The target is a bacterial HTH arsR-type domain-containing protein.

Target sequence: MRKRSLKKELQNEKEVQKCAEEFRVVGDPTRLKICYLLCRHSELSVGEIASAVGVSVSAVSHTLTKLKQAGLVEDRRDFRHVYYRFGSSPFSDLLRKRMQSSL

Starting binder sequence: SKKVRKLETKAISKLLPNAYSGEVKAEALNKGAEMIVTALEEAKSPKDAEKKLEETDKKLDKLLEEAKKEVAAANQ

Folding the sequences together gives this model.
């Protein structure tokens, strides 16, 4: 249920495409989609992100590990899952606000 | 304004690929982000924000170049 809703959110092509064009992330729209989802949801599991973006769990996990090392996201583990959310660093704050703002 | 938003996004776009690459430490990314925020907070008009963000963009180039050299040197 939540996975299909996330996929439809990314399929709102106009807003996602505009965000991608504004950021001009070199050669990797997958990374931008991951950030976009985390900016709009309080937290998401690796599996939810992978399903919504349409890439392997391994690829998403690798990206999130890099973002965590950069201080941009934080993980939280519960009984069965690892969840990610945007952190509270100056860079995290700036990016979240920019991605959450409408035109 | 649209131009301020475009300049802000351009500046952020210089930081974001470095978060993926590991070529700079988180401290440099946070310093760059603080420079962008300061430019926006100190601006007295949209035109002033444009000027401050353009200046910040050049300072980010220097910040990131120096930060990449520091990581590269540590890996020697």
């Amino acid at each position: 249920m939540r996975k299909r809703s996330l996929k439809k959110e990314l399929q709102n092509e106009k807003e996602v495409q505009k965000c991608a064009e504004e950021f001009r992330v070199v050669g990797d729209p997958t990374r931008l989609k991951i950030c976009y989802l985390l900016c709009r949801h309080s937290e998401l599991s690796v599996g939810e992100i992978a399903s919504a973006v349409g890439v392997s769990v391994s690829a998403v996990s690798h990206t999130l590990t890099k973002l965590k090392q950069a201080g941009l996201v934080e993980d939280r583990r519960d009984f069965r899952h690892v969840y990610y959310r945007f952190g509270s660093s100056p860079f995290s704050d700036l990016l979240r606000k920019r991605m959450q703002s409408s035109l | 304004s649209k131009k301020v938003r475009k300049l802000e996004t351009k500046a952020i776009s210089k930081l974001l690929p470095n978060a993926y690459s590991g070529e700079v430490k988180a401290e440099a990314l946070n310093k760059g982000a603080e420079m962008i925020v300061t430019a926006l907070e100190e601006a007295k008009s949209p035109k002033d924000a444009e000027k401050k963000l353009e200046e910040t963009d050049k300072k980010l180039d220097k910040l990131l170049e120096e930060a990449k050299k520091e990581v590269a040197a540590a890996n020697q």

All structures here are computed, and every statement about binding comes from a prediction rather than a measurement.

With Thr9Val, Pro17Ile and Val37Thr in the binder, the modelled complex seems more tightly bound. In the first helix, Val9 gives up the threonine's hydrogen bond to target Arg98 but still rests against Glu22 and Phe23. Ile17 reaches target Val26, where proline made no steady contact. Thr37, in the second helix, only grazes target Leu94, as valine did. Binder Leu16 also gains target Phe23, and binder Ala19 gains Phe91. Broader nonpolar contact may explain the result, though this step cannot separate the changes. All three are carried forward.

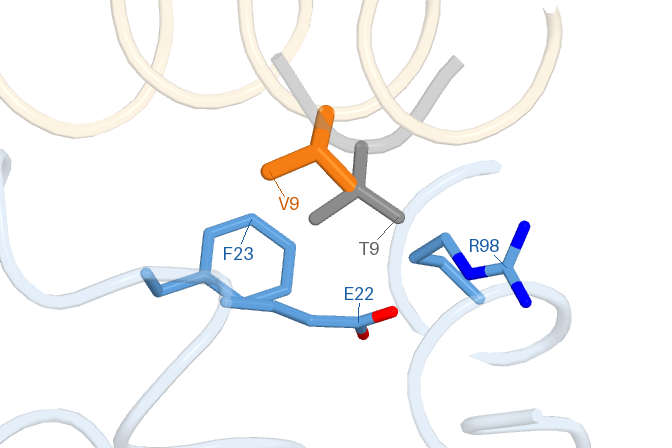
Thr9Val near target Glu22, Phe23 and Arg98, with the old side chain gray, the new one orange and target residues blue. Each close-up shows one of several predicted models, with close polar atoms joined by dashes; a bond that most other predictions lack is treated as absent in the text.

The predicted grip of the Ile12Gln, Leu16Ile and Tyr20Phe variant on the target loosens greatly. Gln12 puts a polar amide against target Phe23 and Leu94 and no longer reaches Arg98. Ile16 trades target Phe91 for Leu32. Phe20 loses target Val26 and the tyrosine's hydrogen bond to the Arg31 backbone, picking up Cys35 and Thr63. Binder Ala26 and Leu29 also stop packing against target Ala70. Any of the changes could drive this rearrangement, and none is kept.

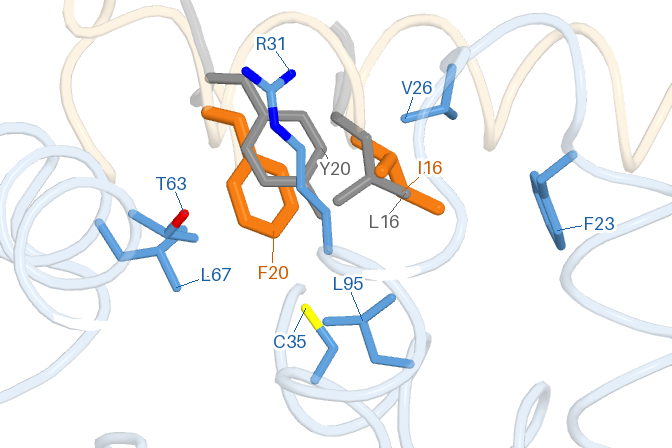
Tyr20Phe and Leu16Ile among target Phe23, Val26, Arg31, Cys35, Leu67 and Leu95.

When Ala26Phe, Leu29Lys and Ala33Gln are introduced into the best design so far, predicted binding is sharply weakened. The variant cannot be placed on the target with confidence. The original residues line the second helix, with binder Ala26 against target Ala70, Leu29 against Ala70 and Phe91, and Ala33 against Pro90 and Phe91. Bulk, charge and polarity together probably suit this close nonpolar fit badly. The changes are dropped.

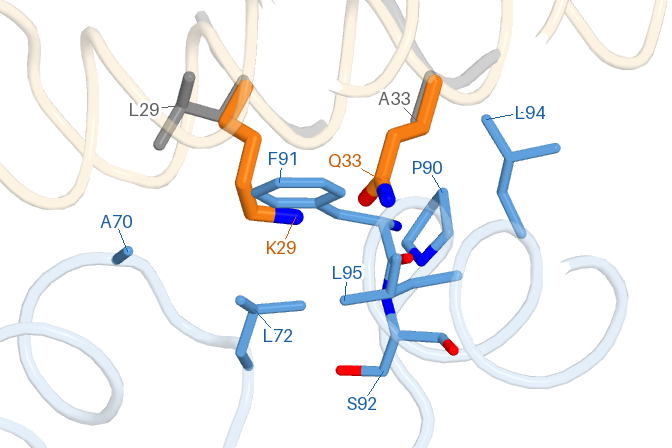
Ala33Gln and Leu29Lys, laid onto the earlier design's pose, near target Ala70, Pro90, Phe91 and Leu94.

Ile17Pro, set against the best design so far, is predicted to bind more weakly. The restored proline touches target Val26, as isoleucine does, but neighboring binder Leu16 loses target Phe23. Proline lacks a backbone amide hydrogen and may distort the helix here. This reversal suggests that Ile17 supplied at least part of the first step's gain, and it stays.

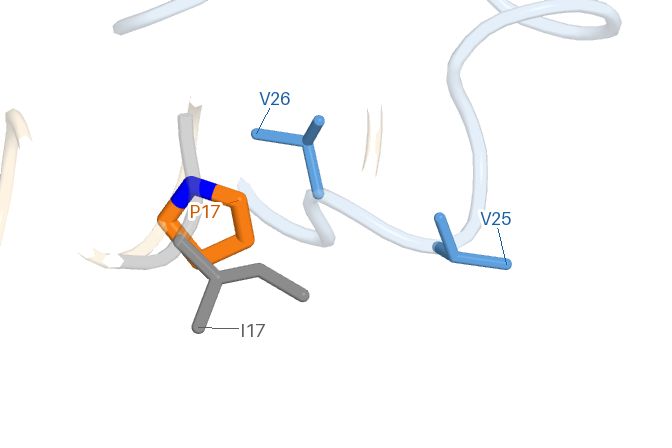
Ile17Pro beside target Val25 and Val26.

With Tyr20Gln, Asn30Glu and Ala33Val, the modelled complex seems far more loosely bound. Gln20 hydrogen-bonds to target Arg31 but lacks the ring's contacts with Val26 and Leu67. Binder Asn30 had hydrogen-bonded to target Ser89 and the Phe91 backbone, whereas the longer, charged Glu30 only skims that loop and helix. Val33 adds target Leu94, while binder Leu16 loses Phe91 and Glu34 loses Pro90. Losing the ring and losing the amide are both plausible causes, and the set is discarded.

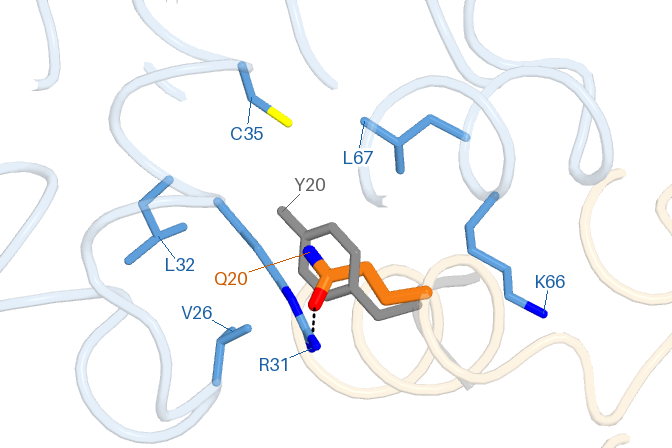
Tyr20Gln near target Val26, Arg31, Leu32 and Leu67.

The predicted grip of the Glu8Asp variant neither tightens nor loosens. The shorter acid preserves the salt bridge from the binder's first helix to target Arg98 and adds a contact with Leu103. Either length seems able to pair with the flexible arginine. Glu8 is retained.

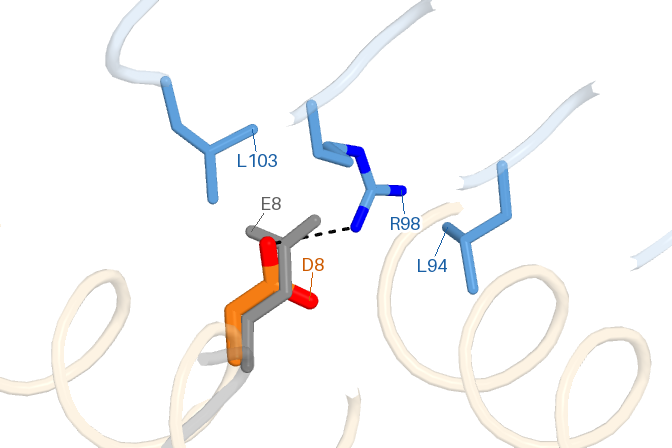
Glu8Asp near target Leu94, Arg98 and Leu103.

When Arg5Glu, Ile12Leu and Glu34Met are introduced, predicted binding is left essentially unchanged. Binder Arg5 had formed a salt bridge with target Glu22 while lying close to the like charge of Arg98. Glu5 pairs with Arg98 instead, and loses Leu103 and a hydrogen bond to the Ser101 backbone. Leu12 keeps the isoleucine's partners and adds target Phe91 and Leu95, and Met34 meets Pro90 as glutamate did. The changes may each be neutral or may offset one another. None is adopted.

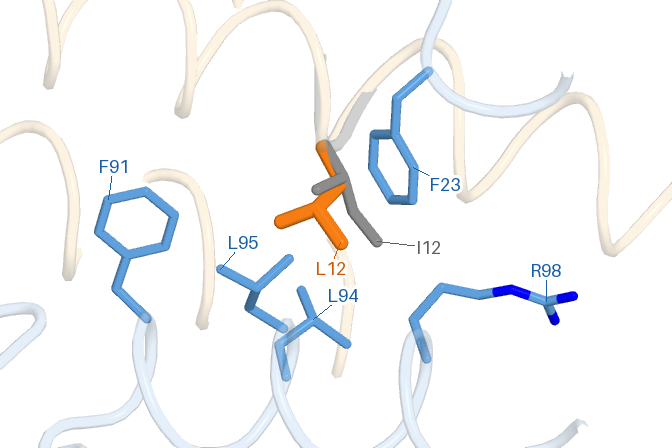
Ile12Leu among target Phe23, Phe91, Leu94, Leu95 and Arg98.

Val9Phe is predicted to be a weaker binder than the best design so far. The ring keeps target Glu22 and Phe23 and also reaches Arg98, but binder Arg5 and Tyr20 lose their hydrogen bonds to the backbones of target Ser101 and Arg31. Effects so far apart suggest that the bulky ring nudges the whole first helix. Val9 remains.

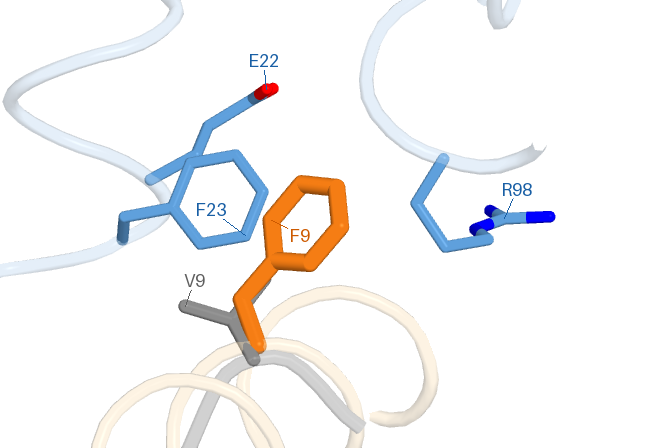
Val9Phe against target Glu22, Phe23 and Arg98.

With Ile17Pro, Asn18Gly and Glu41Lys, the modelled complex seems much more loosely bound. Pro17 has no steady hold on target Val26, and binder Arg5 loses its hydrogen bond to Ser101. Binder positions 18 and 41 make no lasting target contact before or after, so contacts alone do not explain why the drop exceeds that for proline by itself. Adjacent proline and glycine may destabilize the helix, though the charge reversal could also matter. These changes are set aside.

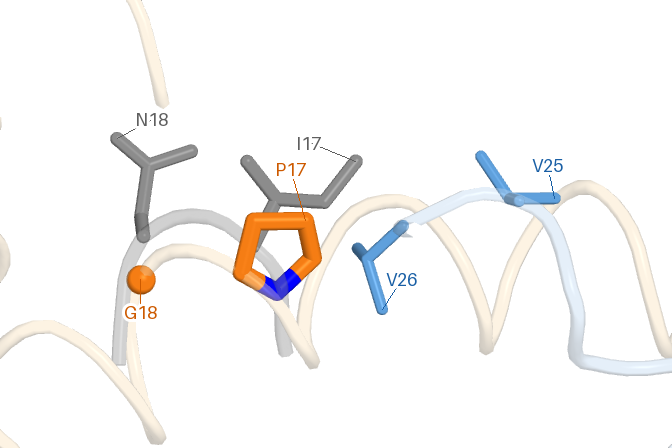
Ile17Pro and Asn18Gly near target Val25 and Val26.

The grip of the Val9Ile variant is predicted to hold about steady. Isoleucine meets the same target residues, Glu22 and Phe23, so there seems to be room for one more carbon, though the phenylalanine ring was costly. Binder Arg5 again loses its hydrogen bond to target Ser101, which suggests that bond matters little. The design keeps valine.

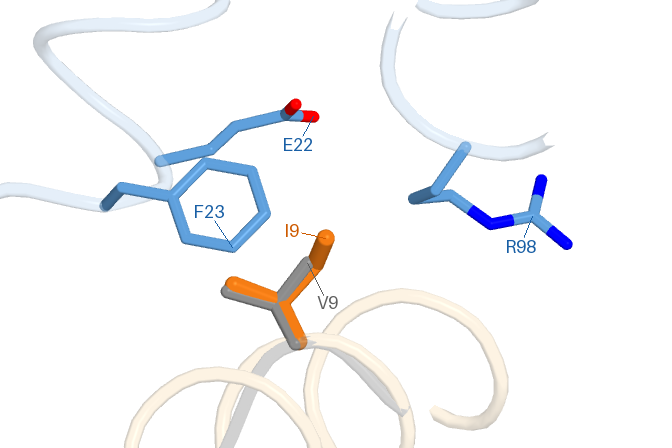
Val9Ile against target Glu22, Phe23 and Arg98.

When Tyr20Trp is introduced, predicted binding stays essentially the same. The larger ring retains target Val26, Arg31 and Leu67 and adds Asp28 and Leu32, but the tyrosine's hydrogen bond to the Arg31 backbone is gone. This pocket appears to accept a bigger aromatic group without rewarding it. Tryptophan is not carried forward.

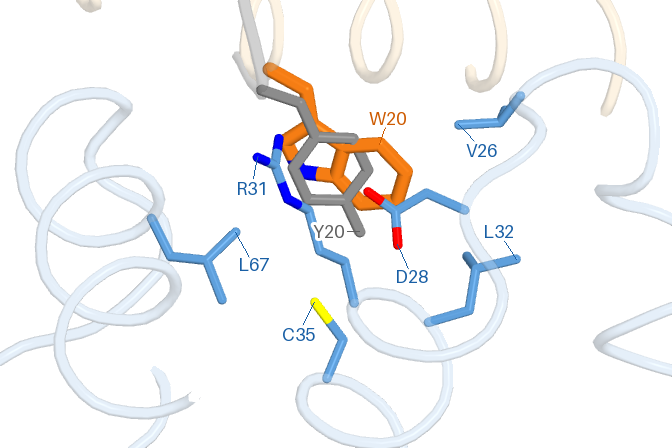
Tyr20Trp among target Val26, Asp28, Arg31, Leu32, Cys35 and Leu67.

Leu16Met and the best design so far are predicted to be equivalent. Methionine touches the same target residues as leucine: Phe23, Val26, Phe91 and Leu95. A flexible nonpolar side chain of similar size apparently fills this hydrophobic patch equally well. Leu16 stays.

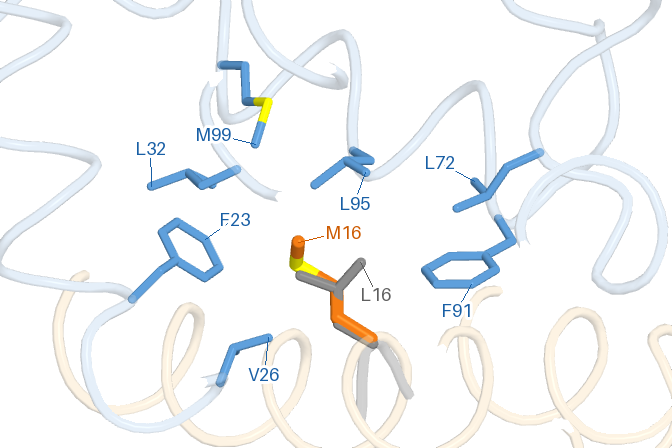
Leu16Met among target Phe23, Val26, Phe91 and Leu95.

With Asn30Asp, Ala33Tyr and Thr37Val, the modelled complex seems far more loosely bound. No reliable arrangement emerges, so only the old contacts can guide an explanation. Aspartate cannot donate a hydrogen bond as binder Asn30 can near target Ser89 and Phe91, and tyrosine may be too large for the space Ala33 fills against Pro90 and Phe91. Val37, present in the starting design, is a less likely cause. All three are dropped.

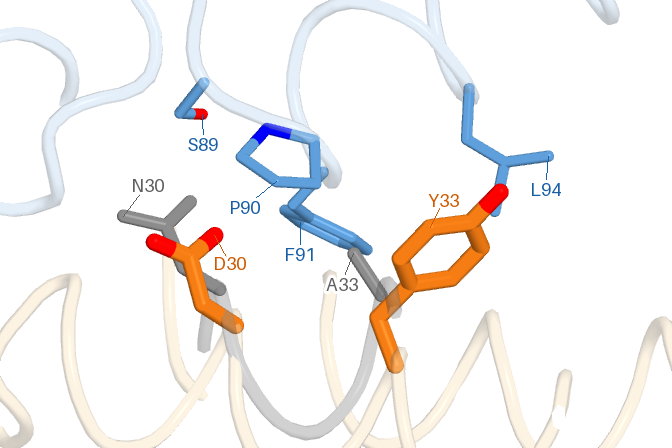
Ala33Tyr and Asn30Asp near target Ser89, Pro90, Phe91 and Leu94.

The predicted grip of the Ser13Ala, Leu15Ala and Ser21Thr variant loosens markedly. Its position on the target is again uncertain. Binder Ser13 had only brushed target Phe23, Val25 and Val26, and Ser21 had only brushed Lys66, while Leu15 lay against Phe91. Trimming the leucine removes the clearest contact and is a plausible cause, but it is not isolated here. The best design so far stands.

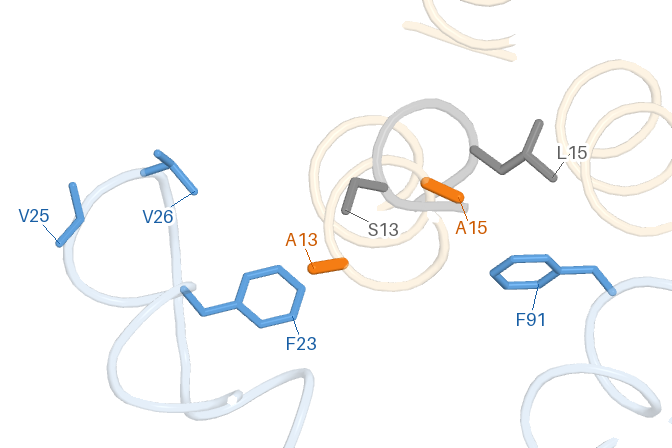
Ser13Ala and Leu15Ala near target Phe23, Val25, Val26 and Phe91.

When Leu15Phe is introduced alone, predicted binding is greatly weakened. The leucine's contact with target Phe91 gives way to a complex with no trustworthy geometry. Phenylalanine is also hydrophobic, so shape is the likelier problem, either at the interface or within the binder's own fold. Together with the previous step, this suggests a need for a side chain of about leucine's size. Leu15 is kept.

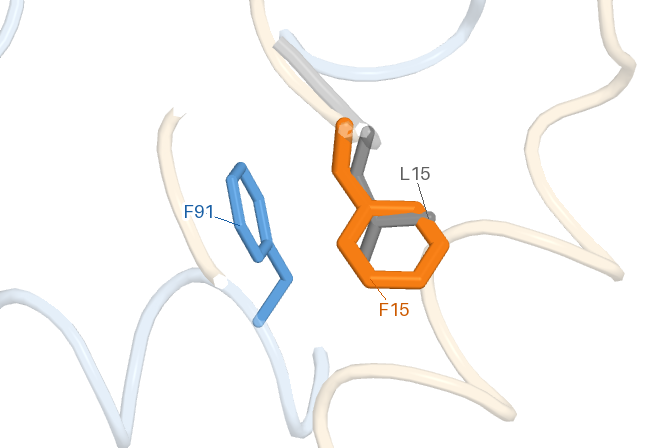
Leu15Phe beside target Phe91.

Ile36Asp is predicted to be far weaker than the best design so far. Isoleucine in the binder's second helix had covered target Leu94, and with aspartate no dependable binding arrangement is found. A short, charged side chain is costly to bury against leucine and may also unsettle the binder's helices. Ile36 remains.

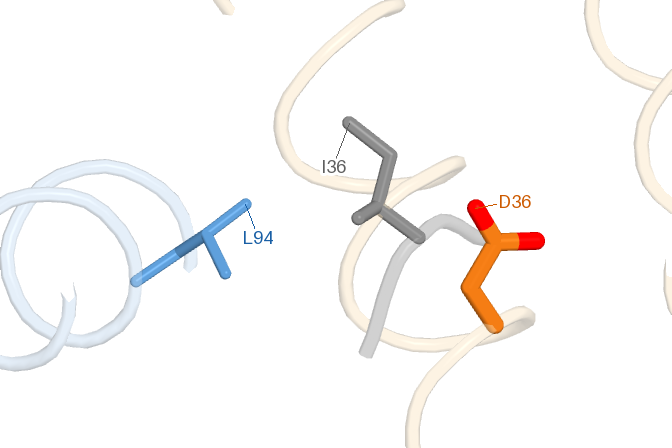
Ile36Asp, laid onto the earlier design's pose, beside target Leu94.

With Tyr20Phe on its own, the modelled complex seems more tightly bound. The ring keeps target Val26, Arg31 and Leu67 and adds Asp28 and Cys35. The hydrogen bond to the Arg31 backbone goes, but the binder's own backbone now bonds to Arg31 from position 20 and to target Lys66 from Ser21. Binder Arg5 lets go of Ser101. A ring without a hydroxyl, and smaller than tryptophan, may seat better in this largely nonpolar pocket. The second step's loss therefore probably came from Ile12Gln, Leu16Ile or the combination. Phe20 is carried forward.

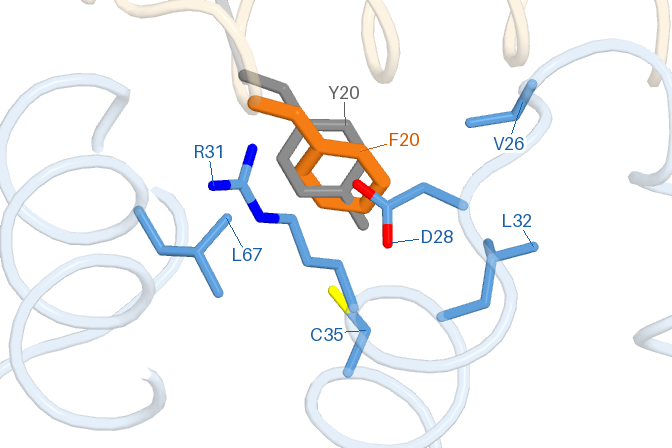
Tyr20Phe among target Val26, Asp28, Arg31, Leu32, Cys35 and Leu67.

The predicted grip of the Ser21Ala variant is neither tighter nor looser. Alanine makes only glancing contact with target Lys66, and the backbone hydrogen bond seen with serine disappears. That bond thus seems unlikely to account for the gain from Phe20. Ser21 is retained.

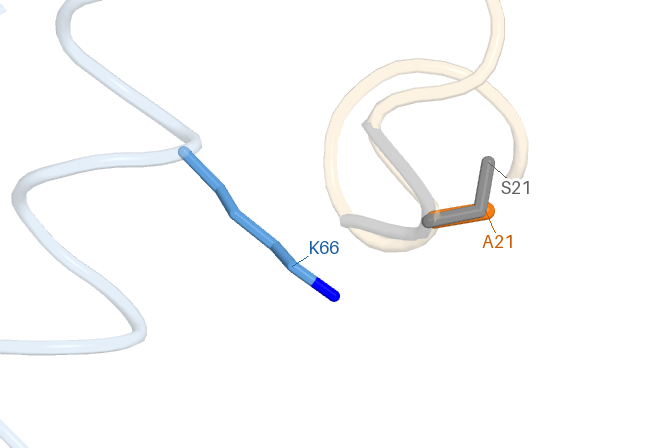
Ser21Ala beside target Lys66.

The best design overall carries Thr9Val, Pro17Ile, Tyr20Phe and Val37Thr. Its interface is modelled with confidence, and it is predicted to bind far better than the starting design.

Final binder sequence: SKKVRKLEVKAISKLLINAFSGEVKAEALNKGAEMITTALEEAKSPKDAEKKLEETDKKLDKLLEEAKKEVAAANQ

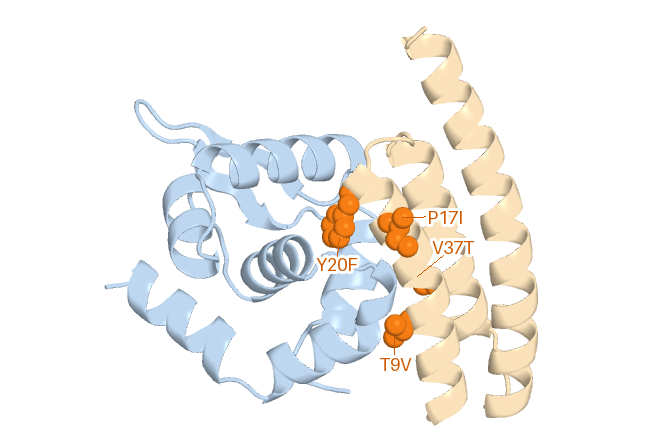
The final complex, with the target pale blue, the binder pale orange and side chains that differ from the start as orange spheres.

For this target, the predictions favor two helices that cover the nonpolar surface around Phe23, Val26, Phe91, Leu94 and Leu95 with closely fitting side chains. On the binder's first helix, that means valine or isoleucine at 9, isoleucine or probably leucine at 12, leucine at 15, leucine or methionine at 16, and isoleucine at 17. Position 20 does best with phenylalanine in the pocket between target Val26, Arg31, Cys35 and Leu67, ahead of tyrosine and tryptophan.

On the second helix, the predictions favor hydrophobic Ile36 against target Leu94. They also support keeping binder Ala26, Leu29 and Ala33 against target Ala70, Pro90 and Phe91, with Asn30 hydrogen-bonding to Ser89 and the Phe91 backbone, although these four were changed only in groups. Binder positions 5, 8, 21 and 34 seem more forgiving, and either acid at 8 pairs with target Arg98.

The models argue against phenylalanine at binder positions 9 or 15, proline at 17 and aspartate at 36. More tentatively, they disfavor polar side chains at 12 and 20, acids at 30, and bulk or charge along the second helix's nonpolar face. Extra contacts alone do not reliably improve predicted binding, and the size and shape of each side chain seem to matter more.